The binder covered a surface of a Mycobacterium sulfate transporter made of three parts: the extended N-terminal segment, a neighbouring stretch of strand and loop rich in arginine and histidine, and one face of a helix near the C-terminus. The effects described here come from a structural model, so structures and outcomes alike are plausible predictions that no measurement has confirmed.

Target sequence: MSATIARPASNLTPRYRTTAIDCGAAHIRAHCRHLAIVVTIEGTIDAGNIDRVTDYIRQCSLVKNAVVLDLSGVTSFDPSAISMLYVLDDSCRAAGVEWALVPSLHVLDVLGSTGHETVFPLTHSAREALHNFADMISRRRELLLPLIKKTA

Starting binder: SKERKVEVGGDIYTWTIDPNGKVDIAGKIKRGDVTVILDAYVKVEGNTIYVLYADIYPEEEADKKEFMKIANKVAKNFDELLKKVLKQINQ

The two are predicted to dock like this:
């Protein structure tokens, strides 16, 4: 007796789409994943590049998809860069999508020293964030199924 | 829970059960300069596997044709992988 596999009718299509850009001392990559866009930033975010970095992540949030902002590779994070996190939070809220922040120790230090340690949706990794998004979507579908079947 | 291994098509995949009771399945398939990642997250109820998340993507920037060749093989083997994982869970 073979197992039953329940998945969307769409096939498991490999996802190659990746973009990359340098914003001064920051290297930014965006990967379109199944449930979210994963934006990874490495290096330095400071007053010199914050406008370009913020514009890039805002563009990524316009796709009406959940966002993972992975800052685990950020080694220097100016307190003024907290504005970038508020911009993303506002954009995701306006679009009705979830987002998650993967901090580095440097980012955590700045969030703590400025009183922002509980303001943003922190997660331990992009993988954890994506699995949490999948859980939320699955739970919403389970809650809606009785309502949909009611009209049949 | 403890990481387990399963082989499909000559490639090794790993899986574990996370704190939410879901199954976390991973693969890292290297061929020359290209590394292909499989990330799957599934819910198992009895003999049914519900795929909550599944993705196949390159670990690093890679040649598209080389990536797609490997990734398409991984995609073709995915249902067999899930069935083998289920079999190990039921043991």
């Amino acid at each position: 007796m073979s197992a039953t596999i329940a998945r969307p009718a769409s096939n498991l299509t490999p996802r190659y789409r990746t973009t990359a850009i340098d914003c001064g001392a920051a290297h930014i990559r965006a990967h379109c994943r199944h449930l979210a866009i994963v934006v990874t930033i490495e290096g330095t975010i400071d007053a010199g590049n914050i406008d370009r970095v913020t514009d890039y992540i805002r563009q990524c949030s316009l796709v009406k998809n959940a966002v993972v902002l992975d800052l685990s590779g950020v080694t220097s994070f100016d307190p003024s860069a907290i504005s970038m996190l508020y911009v993303l939070d506002d954009s995701c809220r306006a679009a009705g999508v979830e987002w998650a922040l993967v901090p580095s120790l440097h980012v955590l230090d700045v969030l703590g020293s400025t009183g922002h340690e509980t303001v943003f949706p922190l997660t331990h990794s992009a993988r954890e964030a994506l699995h949490n998004f999948a859980d939320m979507i699955s739970r919403r579908r389970e809650l809606l199924l009785p309502l949909i079947k009611k009209t049949a | 829970s403890k990481e387990r291994k399963v082989e499909v098509g000559g490639d090794i995949y790993t899986w574990t059960i996370d704190p939410n009771g879901k199954v976390d399945i991973a693969g890292k398939i290297k061929r020359g300069d290209v590394t292909v990642i499989l990330d799957a997250y599934v819910k198992v109820e009895g003999n049914t596997i519900y795929v909550l998340y599944a993705d196949i993507y390159p670990e690093e920037e890679a040649d598209k044709k080389e990536f797609m060749k490997i990734a398409n093989k991984v995609a073709k083997n995915f249902d067999e992988l899930l069935k083998k994982v289920l079999k190990q869970i039921n043991q």

At the start, the binder's fifth strand paired with the target's backbone at T4, A6 and R15. Its helix lay over target I5, L12, P14 and Y16, while its third and fourth strands faced target R127, H131 and D135.

The first step, D55E, was predicted to be a large regression from the starting design. On the binder's fifth strand, D55 had formed a salt bridge with target R15, rested against R33 and H34, and hydrogen bonded to the H34 backbone. Glutamate paired with R33 and gave up R15 and H34. Since the charge was unchanged, the extra methylene probably carried the carboxylate beyond the spot where it fitted.

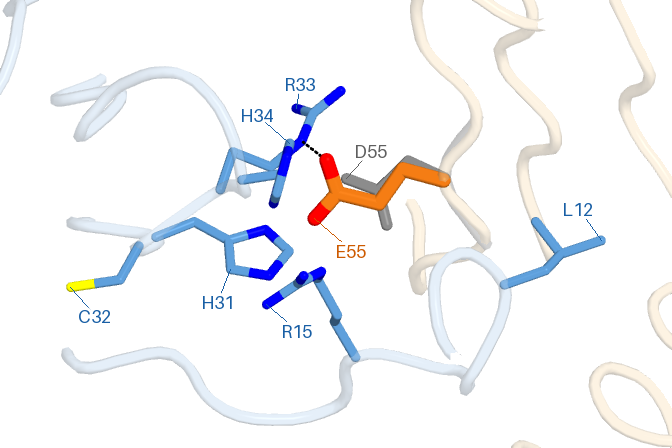
D55E beside target R15, R33 and H34, with the old side chain in gray, the new one in orange and target residues in blue. The close-ups each come from a single predicted structure, whose polar contacts are dashed; a bond that most other predictions lack is treated as absent in the text.

On the next prediction, D39A+Y57D would leave binding about the same, and the pair was not kept. Alanine on the binder's fourth strand surrendered a salt bridge to target R127 and a hydrogen bond to H131, although binder D24 picked up the latter. On the fifth strand, D57 replaced the tyrosine's packing against target R33 with a salt bridge. Gains and losses may have cancelled.

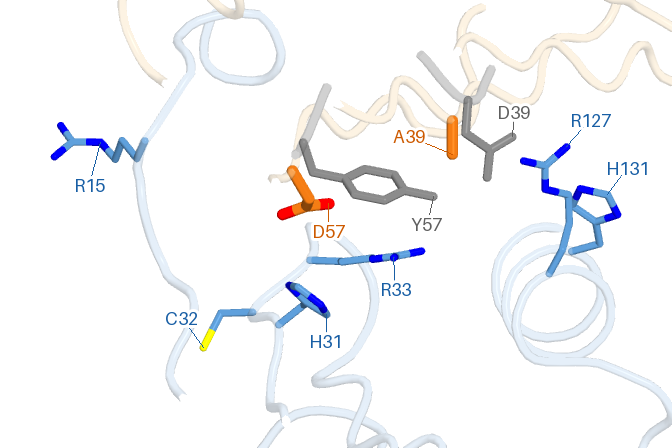
D39A and Y57D, with target residues including R33, R127 and H131.

The modelled interaction of the D63P+N90K variant gained strength, making it the running best. Binder loop position 63 only grazed target Y16 before and after, and position 90 in the helix had no lasting contact either way. Elsewhere, binder D55 gained a salt bridge to target R33. The edited residues' contacts did not explain the gain, though proline may have stiffened the loop.

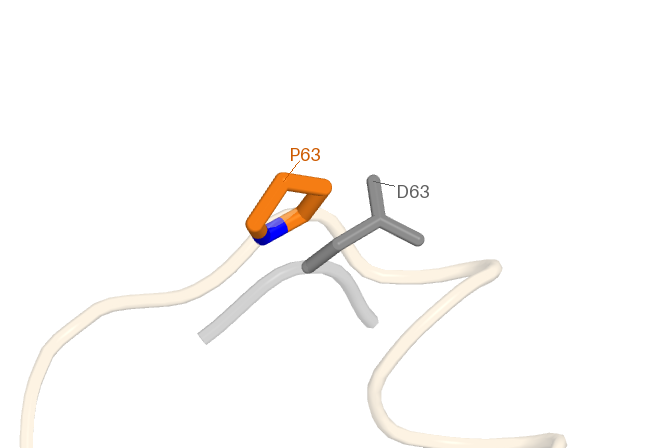
D63P, with no target residue near enough to be drawn.

E61V+F78Y came out as a predicted improvement, and both edits were carried forward. In the binder's loop, E61 had hardly reached target T18 and A20, whereas valine settled against T18, T19 and A20. A compact branched side chain plausibly suited the methyl groups there better than a carboxylate did. Position 78 in the helix lay against target L12 with either ring. The new contacts pointed to valine, but it was not tested alone.

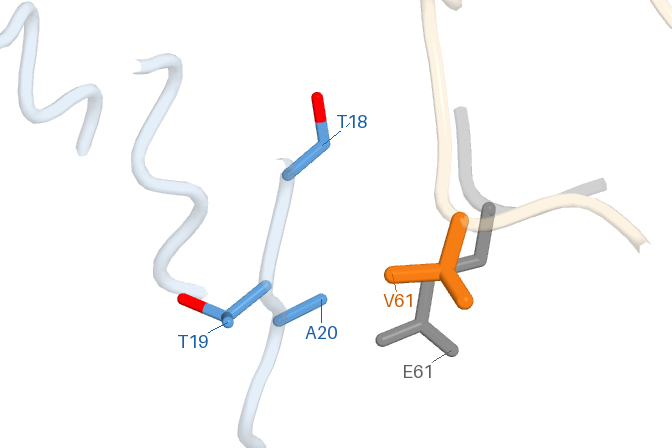
E61V beside target T18, T19 and A20.

Y53T+I56Y, both on the fifth strand, was expected to weaken binding and was set aside. Binder Y53 had spanned target H34, L35, L130, H131 and A134, linking the loop to the helix. Threonine kept L35 and A134 and hydrogen bonded to H34, but no longer reached L130 or H131. Tyrosine at 56 still touched target P14, without the backbone bond to R15. The smaller footprint at 53 was a likely cause, though either edit could have contributed.

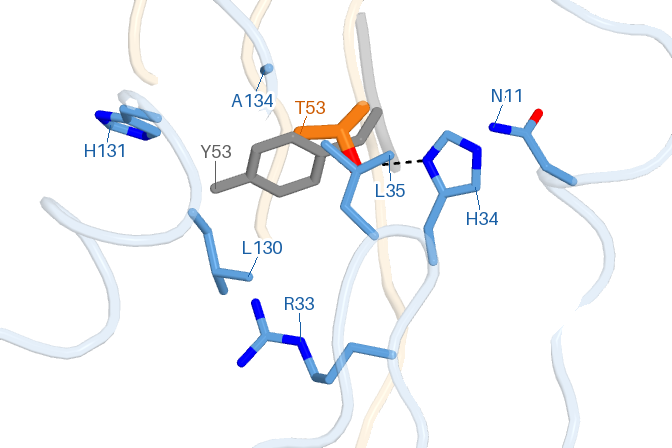
Y53T among target residues including H34, L35, L130, H131 and A134.

With A62P+N72K, the computed interaction held roughly the strength of the running best, which stayed in place. Proline in the binder's loop preserved the backbone hydrogen bond to target Y16 and added packing against it. Helix position 72 merely brushed target P14 as either residue. Binder D55 and I56 lost their bonds to target R15 with no apparent net cost.

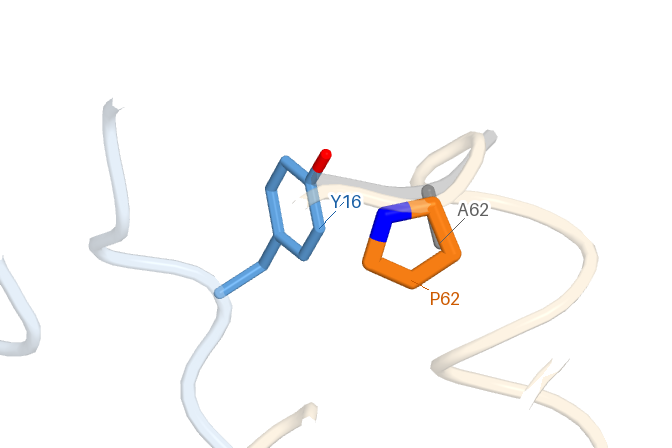
A62P next to target Y16.

D55W was a large predicted regression and was discarded. Binder D55 had by then been bridging target R15 and R33 while holding the H34 backbone. With tryptophan, the model could not place the binder reliably, so there were no new contacts to interpret. Together with D55E, this suggested a site that needed a short side chain, with aspartate supplying both the right reach and the right charge.

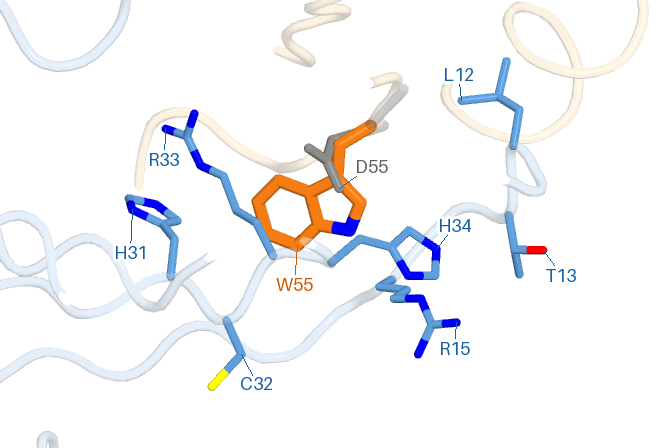
D55W with target residues including R15, R33 and H34.

A26K+L52K was predicted to strengthen binding and became the running best. On the binder's fifth strand, L52 had made only glancing contact with target H34, A134 and S138. Lysine formed a salt bridge with D135 and a hydrogen bond to S138, a sensible match for this polar part of the helix, and binder Y41 also engaged D135. On the third strand, K26 lay against target R127 despite their like charges. K52 looked the likelier source of the gain, but the two were not separated.

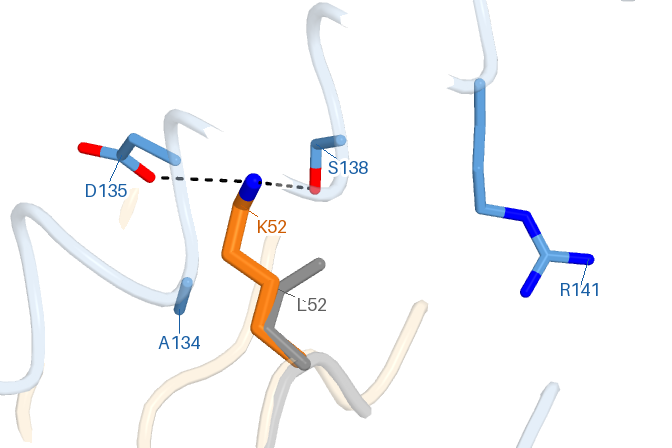
L52K facing target A134, D135, S138 and R141.

The K52Y+Y53S variant lost a great deal of predicted strength and was dropped. Tyrosine at binder position 52 touched target A134 and kept the hydrogen bond to S138, but could not replace the salt bridge to D135. Serine at 53 retained only target L35, leaving L130, H131 and A134. Both variants that shortened Y53 had fared badly, consistent with a need for the ring, although each carried another edit.

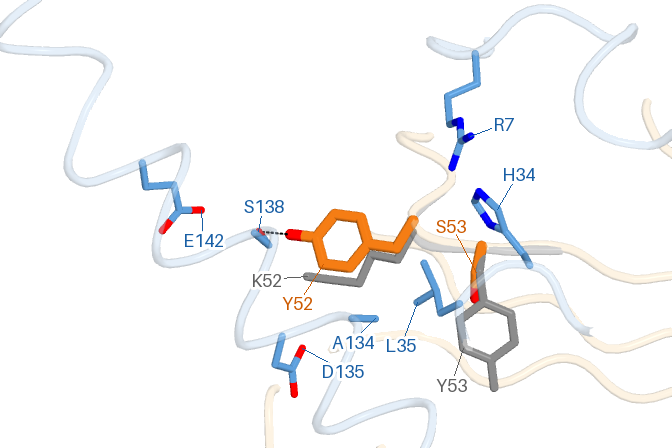
K52Y and Y53S, with target residues including L35, A134, D135 and S138.

K64E, in the binder's helix, was a computed improvement and was retained. Both side chains lay against target Y16. Around them, binder P58 gained contact with target T18, E60 with H27 and M68 with R15, while D55 and I56 lost their bonds to R15. This edit stood alone, so the gain was its own, but it made no new direct contact. Negative charge may simply have suited this arginine-rich region better.

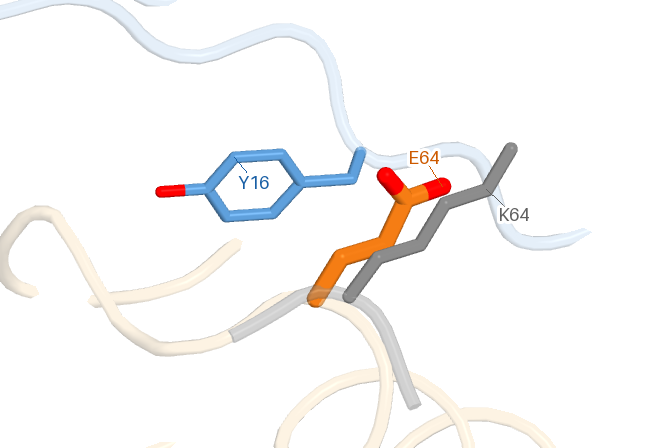
K64E alongside target Y16.

On this model, A62E+Y78W would make binding weaker, so the running best stood. Glutamate in the binder's loop kept the backbone bond to target Y16. Tryptophan in the helix reached target A9 as well as L12, but binder A54 lost L12, T48 lost target T4 and E60 lost target H27. The larger ring may have nudged its neighbours away, though the glutamate could not be ruled out.

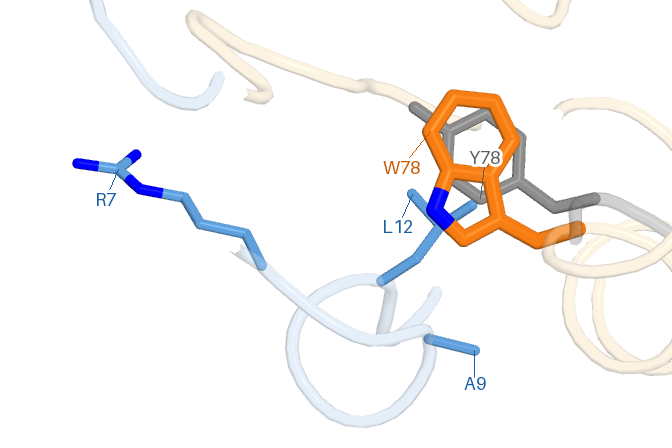
Y78W near target R7, A9 and L12.

The modelled interaction of A71I+N72S fell far below the running best, and neither edit was kept. In the binder's helix, isoleucine touched target P14 as alanine had, while serine lost the asparagine's faint contact. Binder A75 came off P14, and A62 lost its backbone bond to target Y16. Since position 72 had accepted lysine earlier, I suspected that added bulk at 71 propped the helix away from the target.

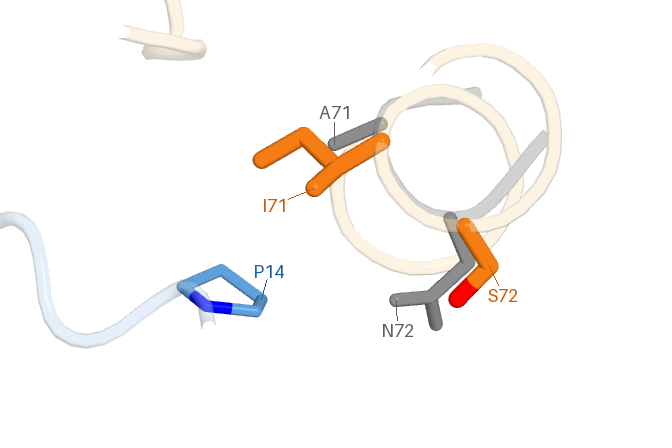
A71I and N72S beside target P14.

Y57N+F67H was another large predicted regression and was not adopted. Binder Y57 had lain against target H31 and R33, hydrogen bonding to the arginine, and asparagine kept only some packing on R33. In the helix, F67 had rested on target Y16, whereas the more polar histidine made no stable contact. Aspartate had been tolerated at 57 in an earlier pair, so its charge may have compensated for the missing ring, or F67H may have done most of the damage here.

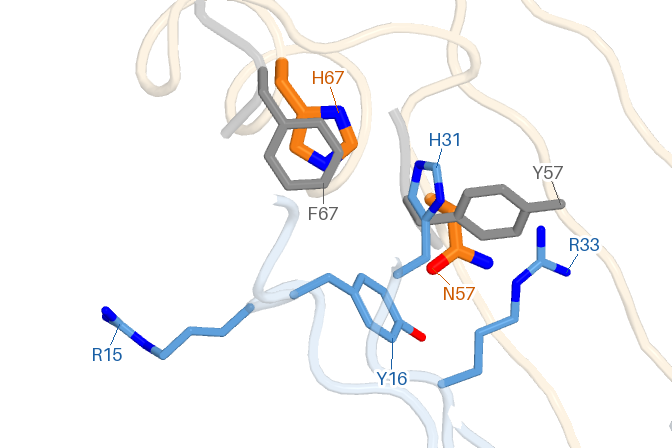
Y57N and F67H, with target R15, Y16, H31 and R33.

L38R+D39Y, on the fourth strand, was expected to make binding far weaker and was rejected. Binder L38 had scarcely touched target L12, while D39 had formed salt bridges with target R33 and R127. The variant had no dependable docked arrangement. Removing D39 had been tolerated alongside Y57D, so the lost acid alone might not account for this. Tyrosine's bulk, or another arginine near a positive surface, could have been responsible.

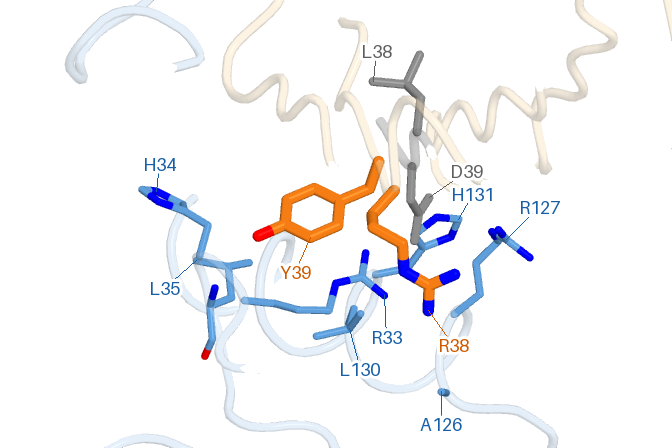
L38R and D39Y laid onto the earlier design's pose, with target residues including R33, R127 and H131.

The V61D+D79Y variant lost much of the running best's predicted strength and was not kept. Aspartate in the binder's loop traded the packing on target T18, T19 and A20 for a hydrogen bond to T18. In the helix, tyrosine kept contact with target I5 and reached A9, but forfeited the salt bridge to R7. The result agreed with the earlier hint that position 61 preferred valine to an acid, although the lost salt bridge could have mattered as much.

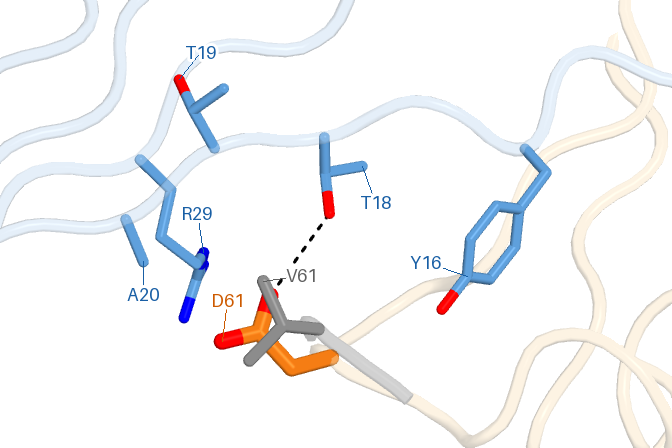
V61D beside target residues including T18, T19 and A20.

The best design overall combined A26K+L52K+E61V+D63P+K64E+F78Y+N90K. It was predicted to bind far better than the start, with a confidently modelled interface.

Final binder: SKERKVEVGGDIYTWTIDPNGKVDIKGKIKRGDVTVILDAYVKVEGNTIYVKYADIYPEEVAPEKEFMKIANKVAKNYDELLKKVLKQIKQ

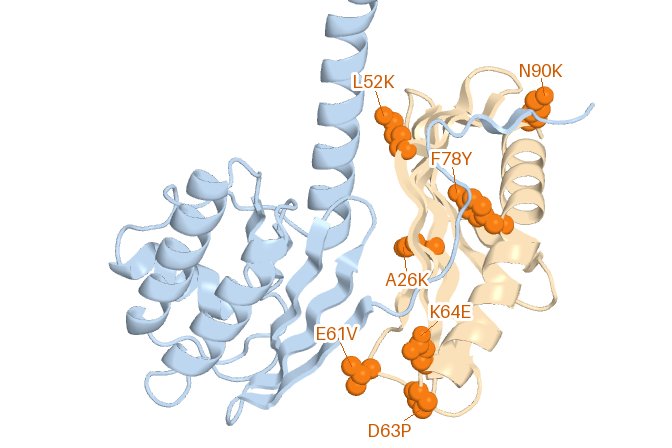
The whole final complex, with the target in pale blue, the binder in pale orange and side chains that differ from the start as orange spheres.

For this target, the predictions favored a binder whose strand paired with target T4 and A6 through I49 and V51, and whose D55 sat against target R33 and the H34 backbone. Single edits supported that aspartate and a glutamate over lysine at binder position 64. The other preferences rested on paired edits. They were a broad ring at binder 53 spanning target L35, L130, H131 and A134, lysine at 52 for target D135 and S138, and a compact hydrophobic residue at 61 for target T18 to A20.

Along the binder's helix, the model favored phenylalanine at 67 against target Y16, a small residue at 71 against P14, tyrosine at 78 against L12 and an acid at 79 for R7. It disfavored lengthening binder 55, shrinking 53, returning an acid to 61, and adding bulk at 71 or 78 or bulk and positive charge at 38 and 39.